Student: The target is human Sushi domain-containing protein 2 (SUSD2).

Target sequence: RLASAFGDPHFVTFDGTNFTFNGRGEYVLLEAALTDLRVQARAQPGTMSNGTETRGTGLTAVAVQEGNSDVVEVRLANRTGGLEVLLNQEVLSFTEQSWMDLKGMFLSVAAGDRVSIMLASGAGLEVSVQGPFLSVSVLLPEKFLTHTHGLLGTLNNDPTDDFTLHSGRVLPPGTSPQELFLFGANWTVHNASSL

Starting nanobody, numbered sequentially along the chain like the target: EVQLVESGGGLVQPGGSLRLSCAASGFTFSSYAMSWVRQAPGKGLEWIGRIYSGGSTSYNPSLKSLVTISRDNSKNTLYLQMNSLRAEDTATYYCAKGRWTFTSGEIEYTFDYWGQGTTVTVSS

A model of the two together, with the target as the first chain:
């Protein structure tokens, strides 16, 4: 099952719900207790050519860990406009290799602007550059059905509960922009939970 | 052609230490996780541990306190440090390279190439 986040930032949940949330900070895209899978993203304003910030935000970094796996962060590279990959907080170099066998995951880089990660559970993450921001796709195998939380929603073939808060309270479809912002802010990453 | 060549085996007294090496060629060593496996005489294969491309390790819990796996990607060499050796550590020690295999929504690391092994004998 596929979910994505791209643009300013626009989200498509695992069950097909679309929304935009212009948050600023770090957010939970996905948590799945089944495999202890955690995917987090950083949202920031972009930088215009005149040095000023954009009006909206987009994703600039994404991080993933599953269980006791290595921790991978993918972020926009400041100098080259491509992607930078960090492994356990250290920048990786891909001078001779386009892929690596990591603890709990397989990491692959294509053309310096696309990073693919396959996790031991069979979950997949793909990150690419889209304008001043990242585009992130998450693919979950069927065993994750009913086991997901976060901005990418619940995977249960029912889009009506994709806006589920930490408390378990569900915001209805057609929720106002102000209430959608509360949903997004509800999934903010705190320092102790940050990858 | 993938080649894995172990060395450093020999006779060692109980309580001693030994470092084994595995020289790798024919593939991009720095991209692959590498493993150590041993086989005592008349016994089956026993997995010792694995070191991943980024340096993280996983060990057989029963051996974790006795062994340390390291790698030097600039020399295409895998190492196994063994301490406080006992007679039961007498075995042929192999390094192994594997590949990812996808089964039932999970991925597994399986071995596709092995070295010829180096023999360690722990005896007075």
């Amino acid at each position: 099952r596929l979910a994505s986040a791209f643009g300013d930032p626009h989200f498509v949940t695992f069950d097909g719900t679309n929304f935009t949330f212009n948050g600023r900070g770090e957010y939970v895209l996905l948590e799945a207790a089944l495999t202890d899978l955690r995917v987090q993203a950083r949202a920031q304003p972009g930088t215009m050519s005149n040095g000023t910030e954009t009006r909206g935000t987009g994703l600039t970094a994404v991080a993933v860990q599953e269980g006791n796996s290595d921790v991978v962060e993918v972020r926009l590279a400041n100098r080259t406009g491509g992607l930078e990959v960090l492994l356990n907080q250290e920048v990786l170099s891909f001078t001779e290799q386009s892929w690596m066998d990591l603890k709990g995951m397989f990491l692959s880089v294509a053309a310096g602007d696309r990073v693919s990660i396959m996790l031991a559970s069979g979950a997949g993450l793909e990150v690419s550059v889209q304008g001043p921001f990242l585009s992130v796709s998450v693919l979950l195998p069927e065993k994750f059905l009913t086991h997901t939380h976060g901005l990418l929603g619940t995977l249960n073939n029912d889009p009506t509960d994709d806006f589920t808060l930490h408390s378990g309270r569900v915001l209805p479809p057609g929720t106002s922009p102000q209430e959608l912002f509360l949903f997004g802010a509800n999934w903010t990453v705190h320092n102790a939970s940050s990858l | 052609e993938v080649q894995l060549v172990e060395s450093g085996g020999g006779l060692v007294q109980p309580g001693g230490s030994l470092r084994l090496s595995c020289a790798a060629s024919g593939f991009t060593f720095s991209s692959y996780a590498m493993s150590w496996v041993r086989q005592a005489p008349g016994k089956g294969l026993e997995w010792i541990g694995r070191i991943y491309s980024g340096g993280s390790t996983s060990y057989n819990p029963s051996l974790k306190s006795l062994v340390t796996i390291s790698r030097d990607n600039s020399k295409n060499t895998l190492y196994l440090q063994m301490n406080s050796l006992r007679a039961e550590d007498t075995a042929t020690y192999y390094c192994a390279k594997g590949r990812w295999t996808f089964t039932s929504g999970e991925i597994e690391y399986t071995f596709d190439y092995w070295g010829q092994g180096t023999t360690v004998t722990v005896s007075s």

Tutor: Every structure and binding outcome here is predicted; none is measured.

Student: I'm deciding whether to order the binder mutant with Glu106 to Tyr and Ile107 to Leu. How does it compare with the starting design?

Tutor: It is predicted to bind better, so this mutant replaces the starting design as the reference. In the CDR3 loop, Leu107 keeps isoleucine's contacts with target Met118, Leu119 and Ala120, adding Met105 and a backbone hydrogen bond to Ala120. Binder Trp100 gains hydrogen bonds to the target backbone, while Tyr106 gives up the salt bridge to target Lys143. Leucine may fit this hydrophobic patch better, but neither edit is tested alone.

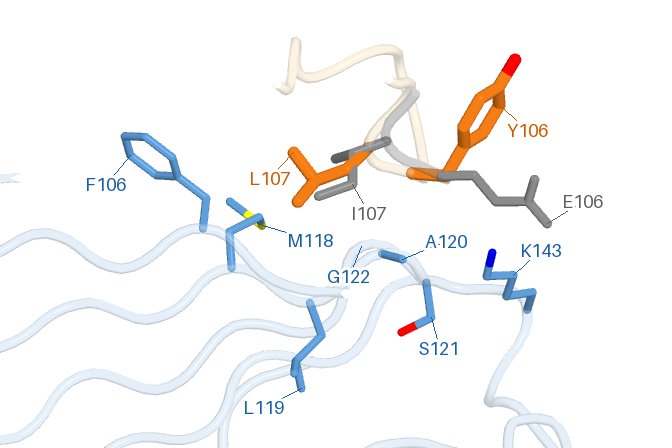
Ile107 to Leu and Glu106 to Tyr, with old side chains gray, new ones orange, and target residues including Met118, Ala120 and Lys143 blue. In every panel, a dashed line is a polar contact in that particular model; the description keeps to bonds found in a majority of the models.

Student: I can only afford mutants that improve binding. Does Phe102 to Trp with Leu107 to Ile qualify?

Tutor: It doesn't; predicted binding falls sharply. Trp102 touches target Met118 as phenylalanine does, but Ile107 retains only the packing against target Ala120, and binder Trp100 loses its hydrogen bond to target Leu102. Isoleucine's branching near the backbone may seat the loop poorly, though either edit could contribute.

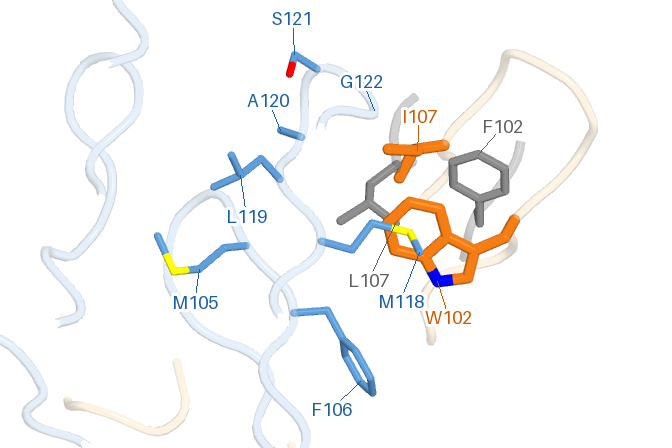
Leu107 to Ile and Phe102 to Trp, with target Met105, Met118, Leu119 and Ala120.

Student: What do Ser56 to Asn, Ser58 to Asn and Tyr106 to Thr do to affinity?

Tutor: They greatly lower predicted affinity, so the reference stays. There, Ser56 in CDR2 hydrogen-bonds to target Asp70 and rests against Lys103, while binder Ser58 and Tyr106 only graze the target. The mutant cannot be placed reliably, so its contacts offer no explanation.

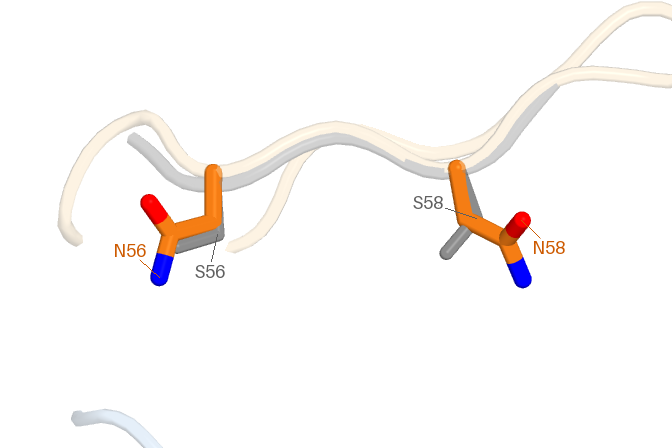
Ser56 to Asn and Ser58 to Asn, with the old binder laid onto the new pose.

Student: With Ser30 to Arg and Glu108 to Thr, is the complex more or less stable?

Tutor: Slightly more stable, as modelled, and both edits carry forward. Ser30 in CDR1 hydrogen-bonds to target Gln97; the longer, positive arginine lies against Gln97 and Glu96 and forms a salt bridge with the latter. Binder position 108 makes no lasting contact either way, so the charge pair is the likelier cause.

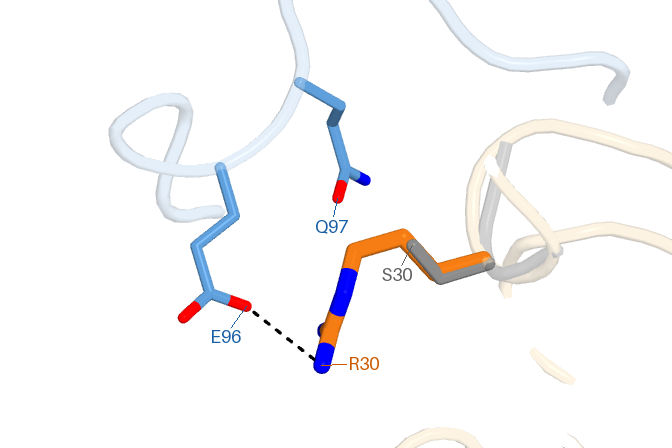
Ser30 to Arg, with target Glu96 and Gln97.

Student: Do Arg30 to Tyr and Tyr32 to Lys give the target a stronger partner?

Tutor: No, a weaker one is predicted, and both edits are dropped. Tyr30 replaces the salt bridge to target Glu96 with a hydrogen bond. Lys32 scarcely reaches target Trp99, where tyrosine's ring rests, and binder Ser31 also loses its hold on that tryptophan. Losing either the charge pair or the aromatic packing could matter.

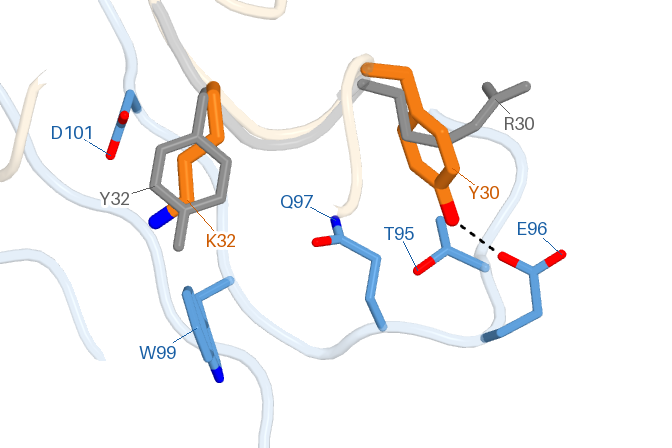
Arg30 to Tyr and Tyr32 to Lys, with target Glu96, Gln97 and Trp99.

Student: Suppose I order Phe102 to Leu with Gly105 to Gln. Does it bind better or worse?

Tutor: Neither; predicted binding is about the same, and the reference stands. The smaller Leu102 loses phenylalanine's contact with target Met118, and Gln105, like glycine, only skims the surface. That suggests the ring at 102 is dispensable, although a new hydrogen bond from binder Ser56 to target Asn88 might compensate.

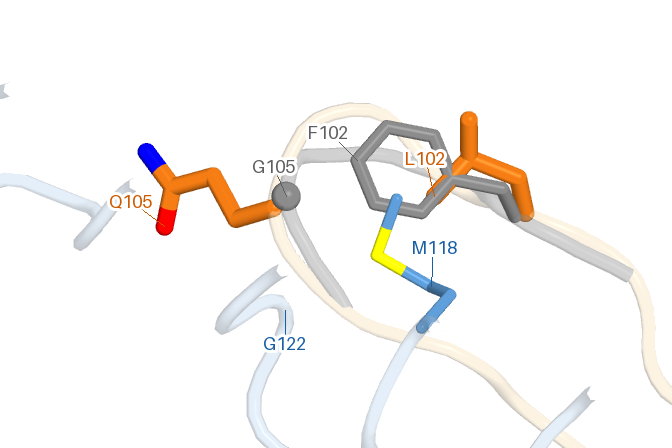
Gly105 to Gln and Phe102 to Leu, with target Met118 and Gly122.

Student: Do Thr28 to Lys, Tyr106 to Thr and Thr108 to Glu qualify as an improvement?

Tutor: They do; computed binding rises slightly, making this the reference. Position 28 still just brushes target Glu96, 108 still has no stable contact, and Thr106 loses the packing that tyrosine now makes against target Ser121. These contacts don't explain the gain. Since Thr106 is tolerated here, the earlier steep loss more likely stems from the CDR2 asparagines.

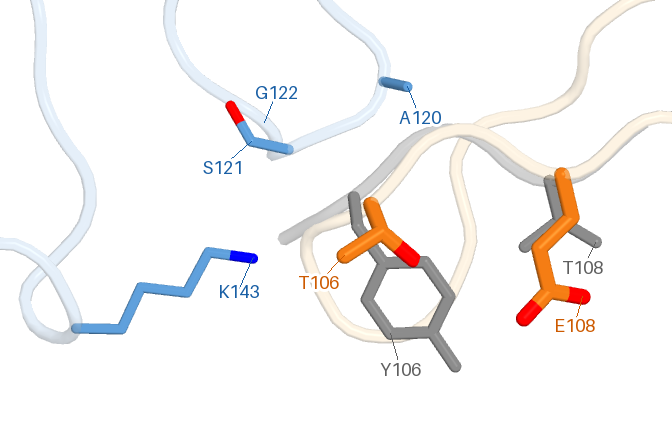
Tyr106 to Thr and Thr108 to Glu, with target Ala120, Ser121, Gly122 and Lys143.

Student: Tell me what Trp100 to Tyr and Phe102 to Trp do to affinity.

Tutor: They leave predicted affinity about unchanged, and neither is kept. Binder Trp100 lies against target Asp101 and Gly104 and hydrogen-bonds to the backbone of Leu102 and Met105. Tyrosine lies against target Asp101, Met105 and Phe106, bonding to the backbone of Leu102 and Gly104. Each offers a ring with a hydrogen-bond donor, which may make them interchangeable. Trp102 keeps target Met118 and adds Gly122.

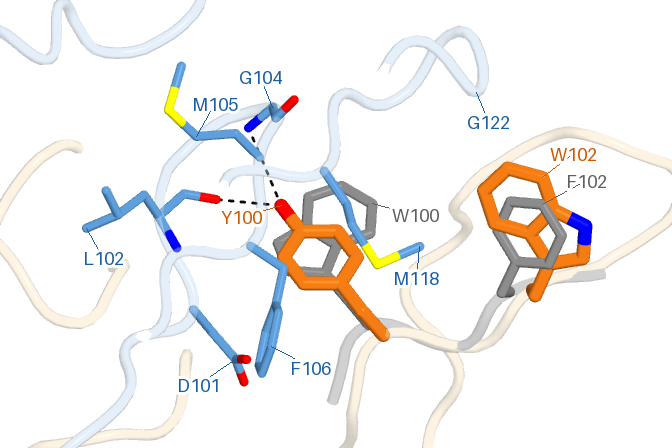
Trp100 to Tyr and Phe102 to Trp, with target Asp101, Met105, Phe106 and Met118.

Student: Would Trp100 to Tyr, Thr101 to Val and Thr103 to Val make the complex more or less stable?

Tutor: About equally stable in the prediction, so the reference holds. Tyr100 again trades packing against target Gly104 for Met105 and Phe106. Binder positions 101 and 103 have no persistent partner on the target, whether polar threonine or similarly shaped, nonpolar valine sits there.

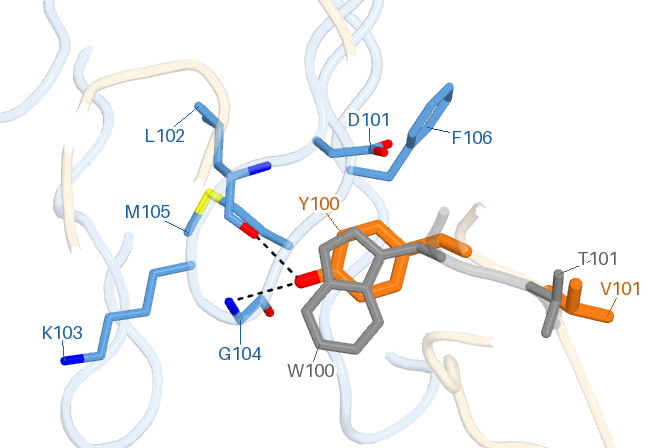
Trp100 to Tyr and Thr101 to Val, with target Asp101 through Phe106.

Student: Does Phe102 to Trp alone make a stronger partner?

Tutor: No, an equivalent one is expected, and the edit is left behind. The larger ring keeps target Met118 and reaches Gly122, while binder Leu107 slips off target Met105. This points to Leu107 to Ile as the cause of the large drop when those edits are paired, though the reference differs between the two comparisons.

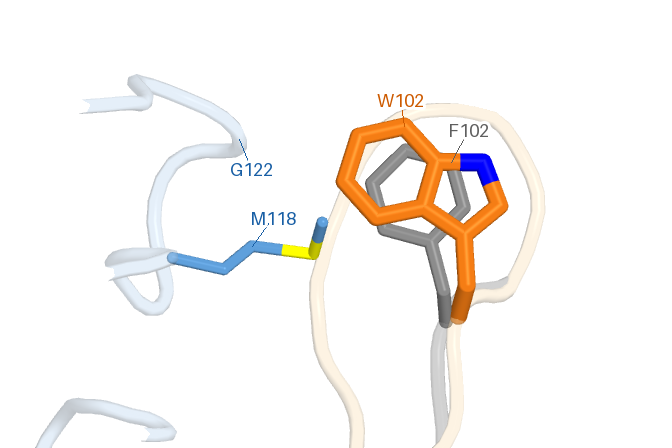
Phe102 to Trp, with target Met118 and Gly122.

Student: Does the Ser35 to Thr mutant bind better or worse?

Tutor: Neither; modelled binding is about the same, so serine stays. Neither side chain engages the target consistently from this CDR1 position, and the extra methyl group seems simply tolerated.

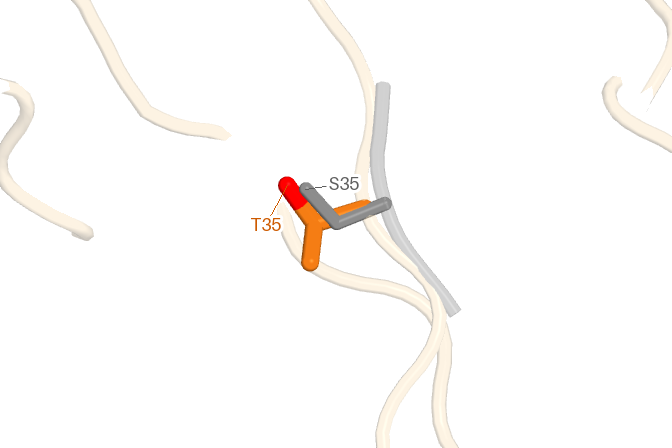
Ser35 to Thr, with no target residue near enough to draw.

Student: Do Trp100 to Tyr, Phe102 to Trp and Thr106 to Asp earn a place in my budget?

Tutor: They don't; predicted binding is flat. The two rings repeat their earlier contacts, and Asp106 forms a salt bridge with target Lys143, which threonine hardly reaches. A charge pair need not pay off, perhaps because both charges must give up some contact with water.

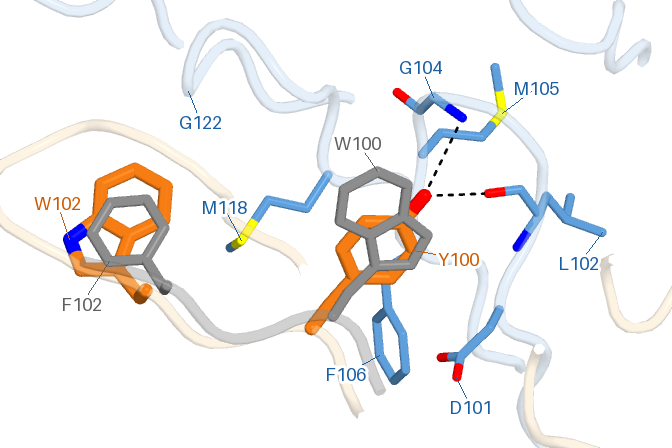
Trp100 to Tyr and Phe102 to Trp, with target Asp101, Phe106, Met118 and Gly122.

Student: What happens to affinity with just Trp100 to Tyr and Thr101 to Val?

Tutor: Predicted affinity rises slightly, and this mutant becomes the reference. Tyr100 again packs against target Met105 and Phe106 in place of Gly104, while Val101, like threonine, makes no lasting contact. Binder Ala33, Ser53 and Tyr109 gain contacts with target Asp101. A snugger fit there may help, but the same pair with Thr103 to Val is neutral, so the advantage looks marginal.

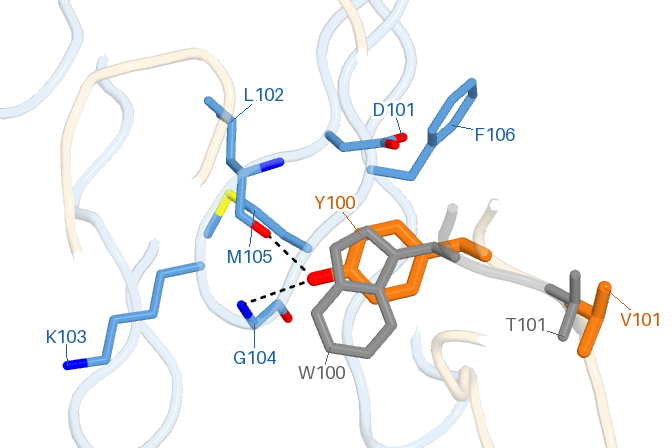
Trp100 to Tyr and Thr101 to Val, with target Asp101, Gly104, Met105 and Phe106.

Student: If Arg30 to Lys goes in, is the complex more or less stable?

Tutor: About equally stable, as computed, and arginine stays. Lysine packs less against target Glu96 but preserves that salt bridge and the contact with Gln97. Positive charge on a long side chain appears to be the useful feature.

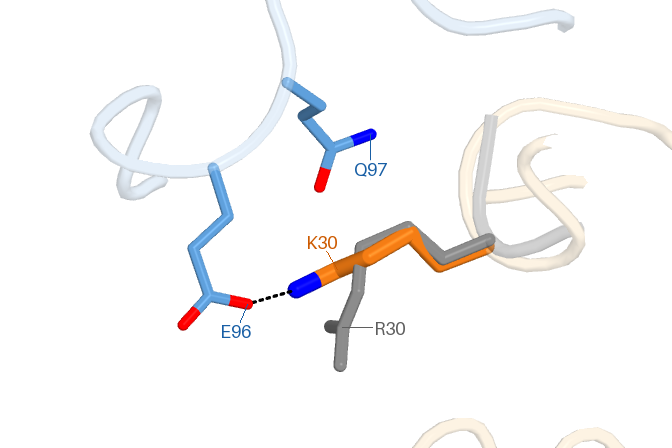
Arg30 to Lys, with target Glu96 and Gln97.

Student: Does binder Arg99 to Ser give the target a stronger partner?

Tutor: No, a comparable one by prediction, so the reference is unchanged. Either residue in this CDR3 position only grazes target Asp101, so there is no salt bridge to lose. Elsewhere, binder Ser53 and Tyr109 lose packing against that aspartate, while Lys28 picks up target Trp99.

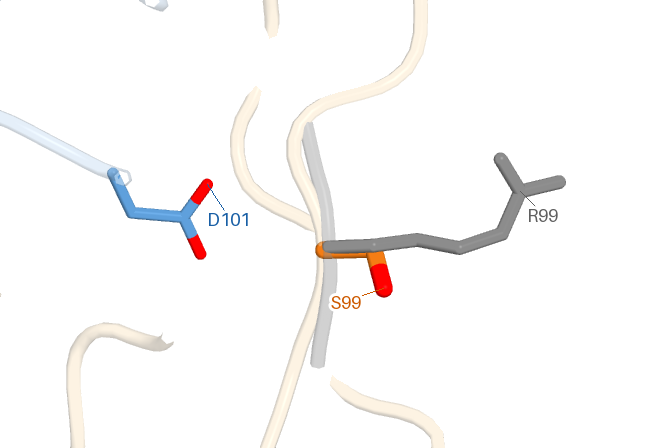
Arg99 to Ser, with target Asp101.

Student: I'm considering the mutant with Tyr100 to Trp, Val101 to Thr and Tyr109 to Phe. Does it bind better or worse than the reference?

Tutor: Neither; binding is predicted to be about the same, and the edits aren't kept. Trp100 resumes its former contacts with target Gly104 and the nearby backbone. Phe109, lacking tyrosine's hydroxyl, largely loses touch with target Asp101. Undoing the edits at 100 and 101 has no clear cost here, again suggesting their benefit is small.

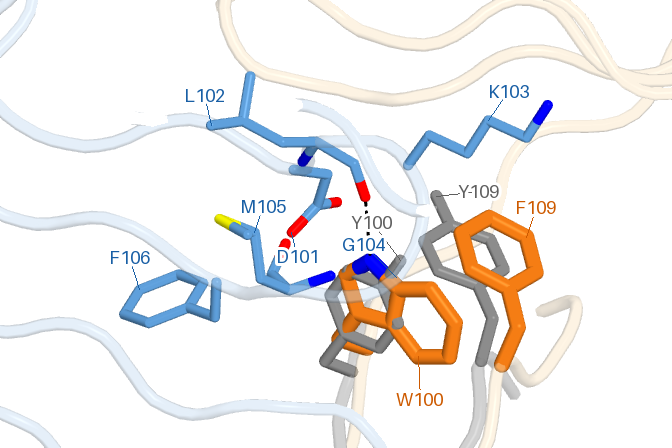
Tyr100 to Trp and Tyr109 to Phe, with target Asp101 through Phe106.

Student: Which design is best overall?

Tutor: The one carrying Thr28 to Lys, Ser30 to Arg, Trp100 to Tyr, Thr101 to Val, Glu106 to Thr and Ile107 to Leu. It is predicted to bind far better than the start, with a confidently modelled interface.

Its sequence is: EVQLVESGGGLVQPGGSLRLSCAASGFKFRSYAMSWVRQAPGKGLEWIGRIYSGGSTSYNPSLKSLVTISRDNSKNTLYLQMNSLRAEDTATYYCAKGRYVFTSGTLEYTFDYWGQGTTVTVSS

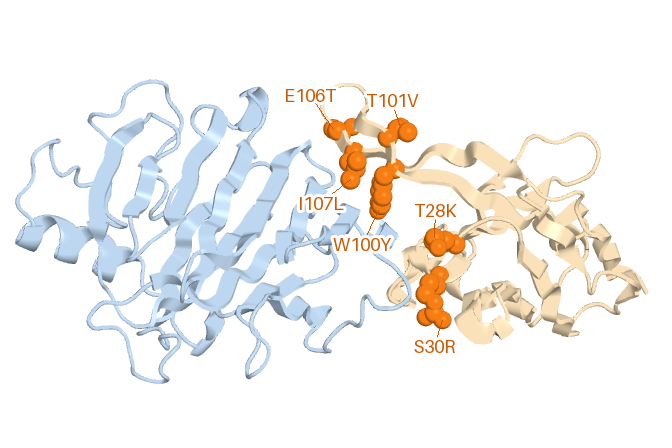
The whole final complex, with the target pale blue, the binder pale orange and side chains that differ from the start as orange spheres.

Student: What does this target want from a binder?

Tutor: The predictions favor leucine at binder position 107, against the target's hydrophobic Met105, Phe106, Met118, Leu119 and Ala120. At binder 100 they favor an aromatic hydrogen-bond donor, tyrosine or tryptophan, and at 30 a long, positive side chain facing target Glu96. Binder Ser31, Ala33 and Ser53 hold target Asp101 through backbone hydrogen bonds, with binder Tyr52 packed alongside.

They also favor keeping binder Tyr32 against target Trp99, and the small, polar Ser56 beside target Asp70. Binder 102 and 106 tolerate several side chains, and pairing with target Lys143 shows no clear benefit. The edits to avoid, each implicated only in combination, are isoleucine at 107, asparagines at 56 and 58, and tyrosine at 30 with lysine at 32.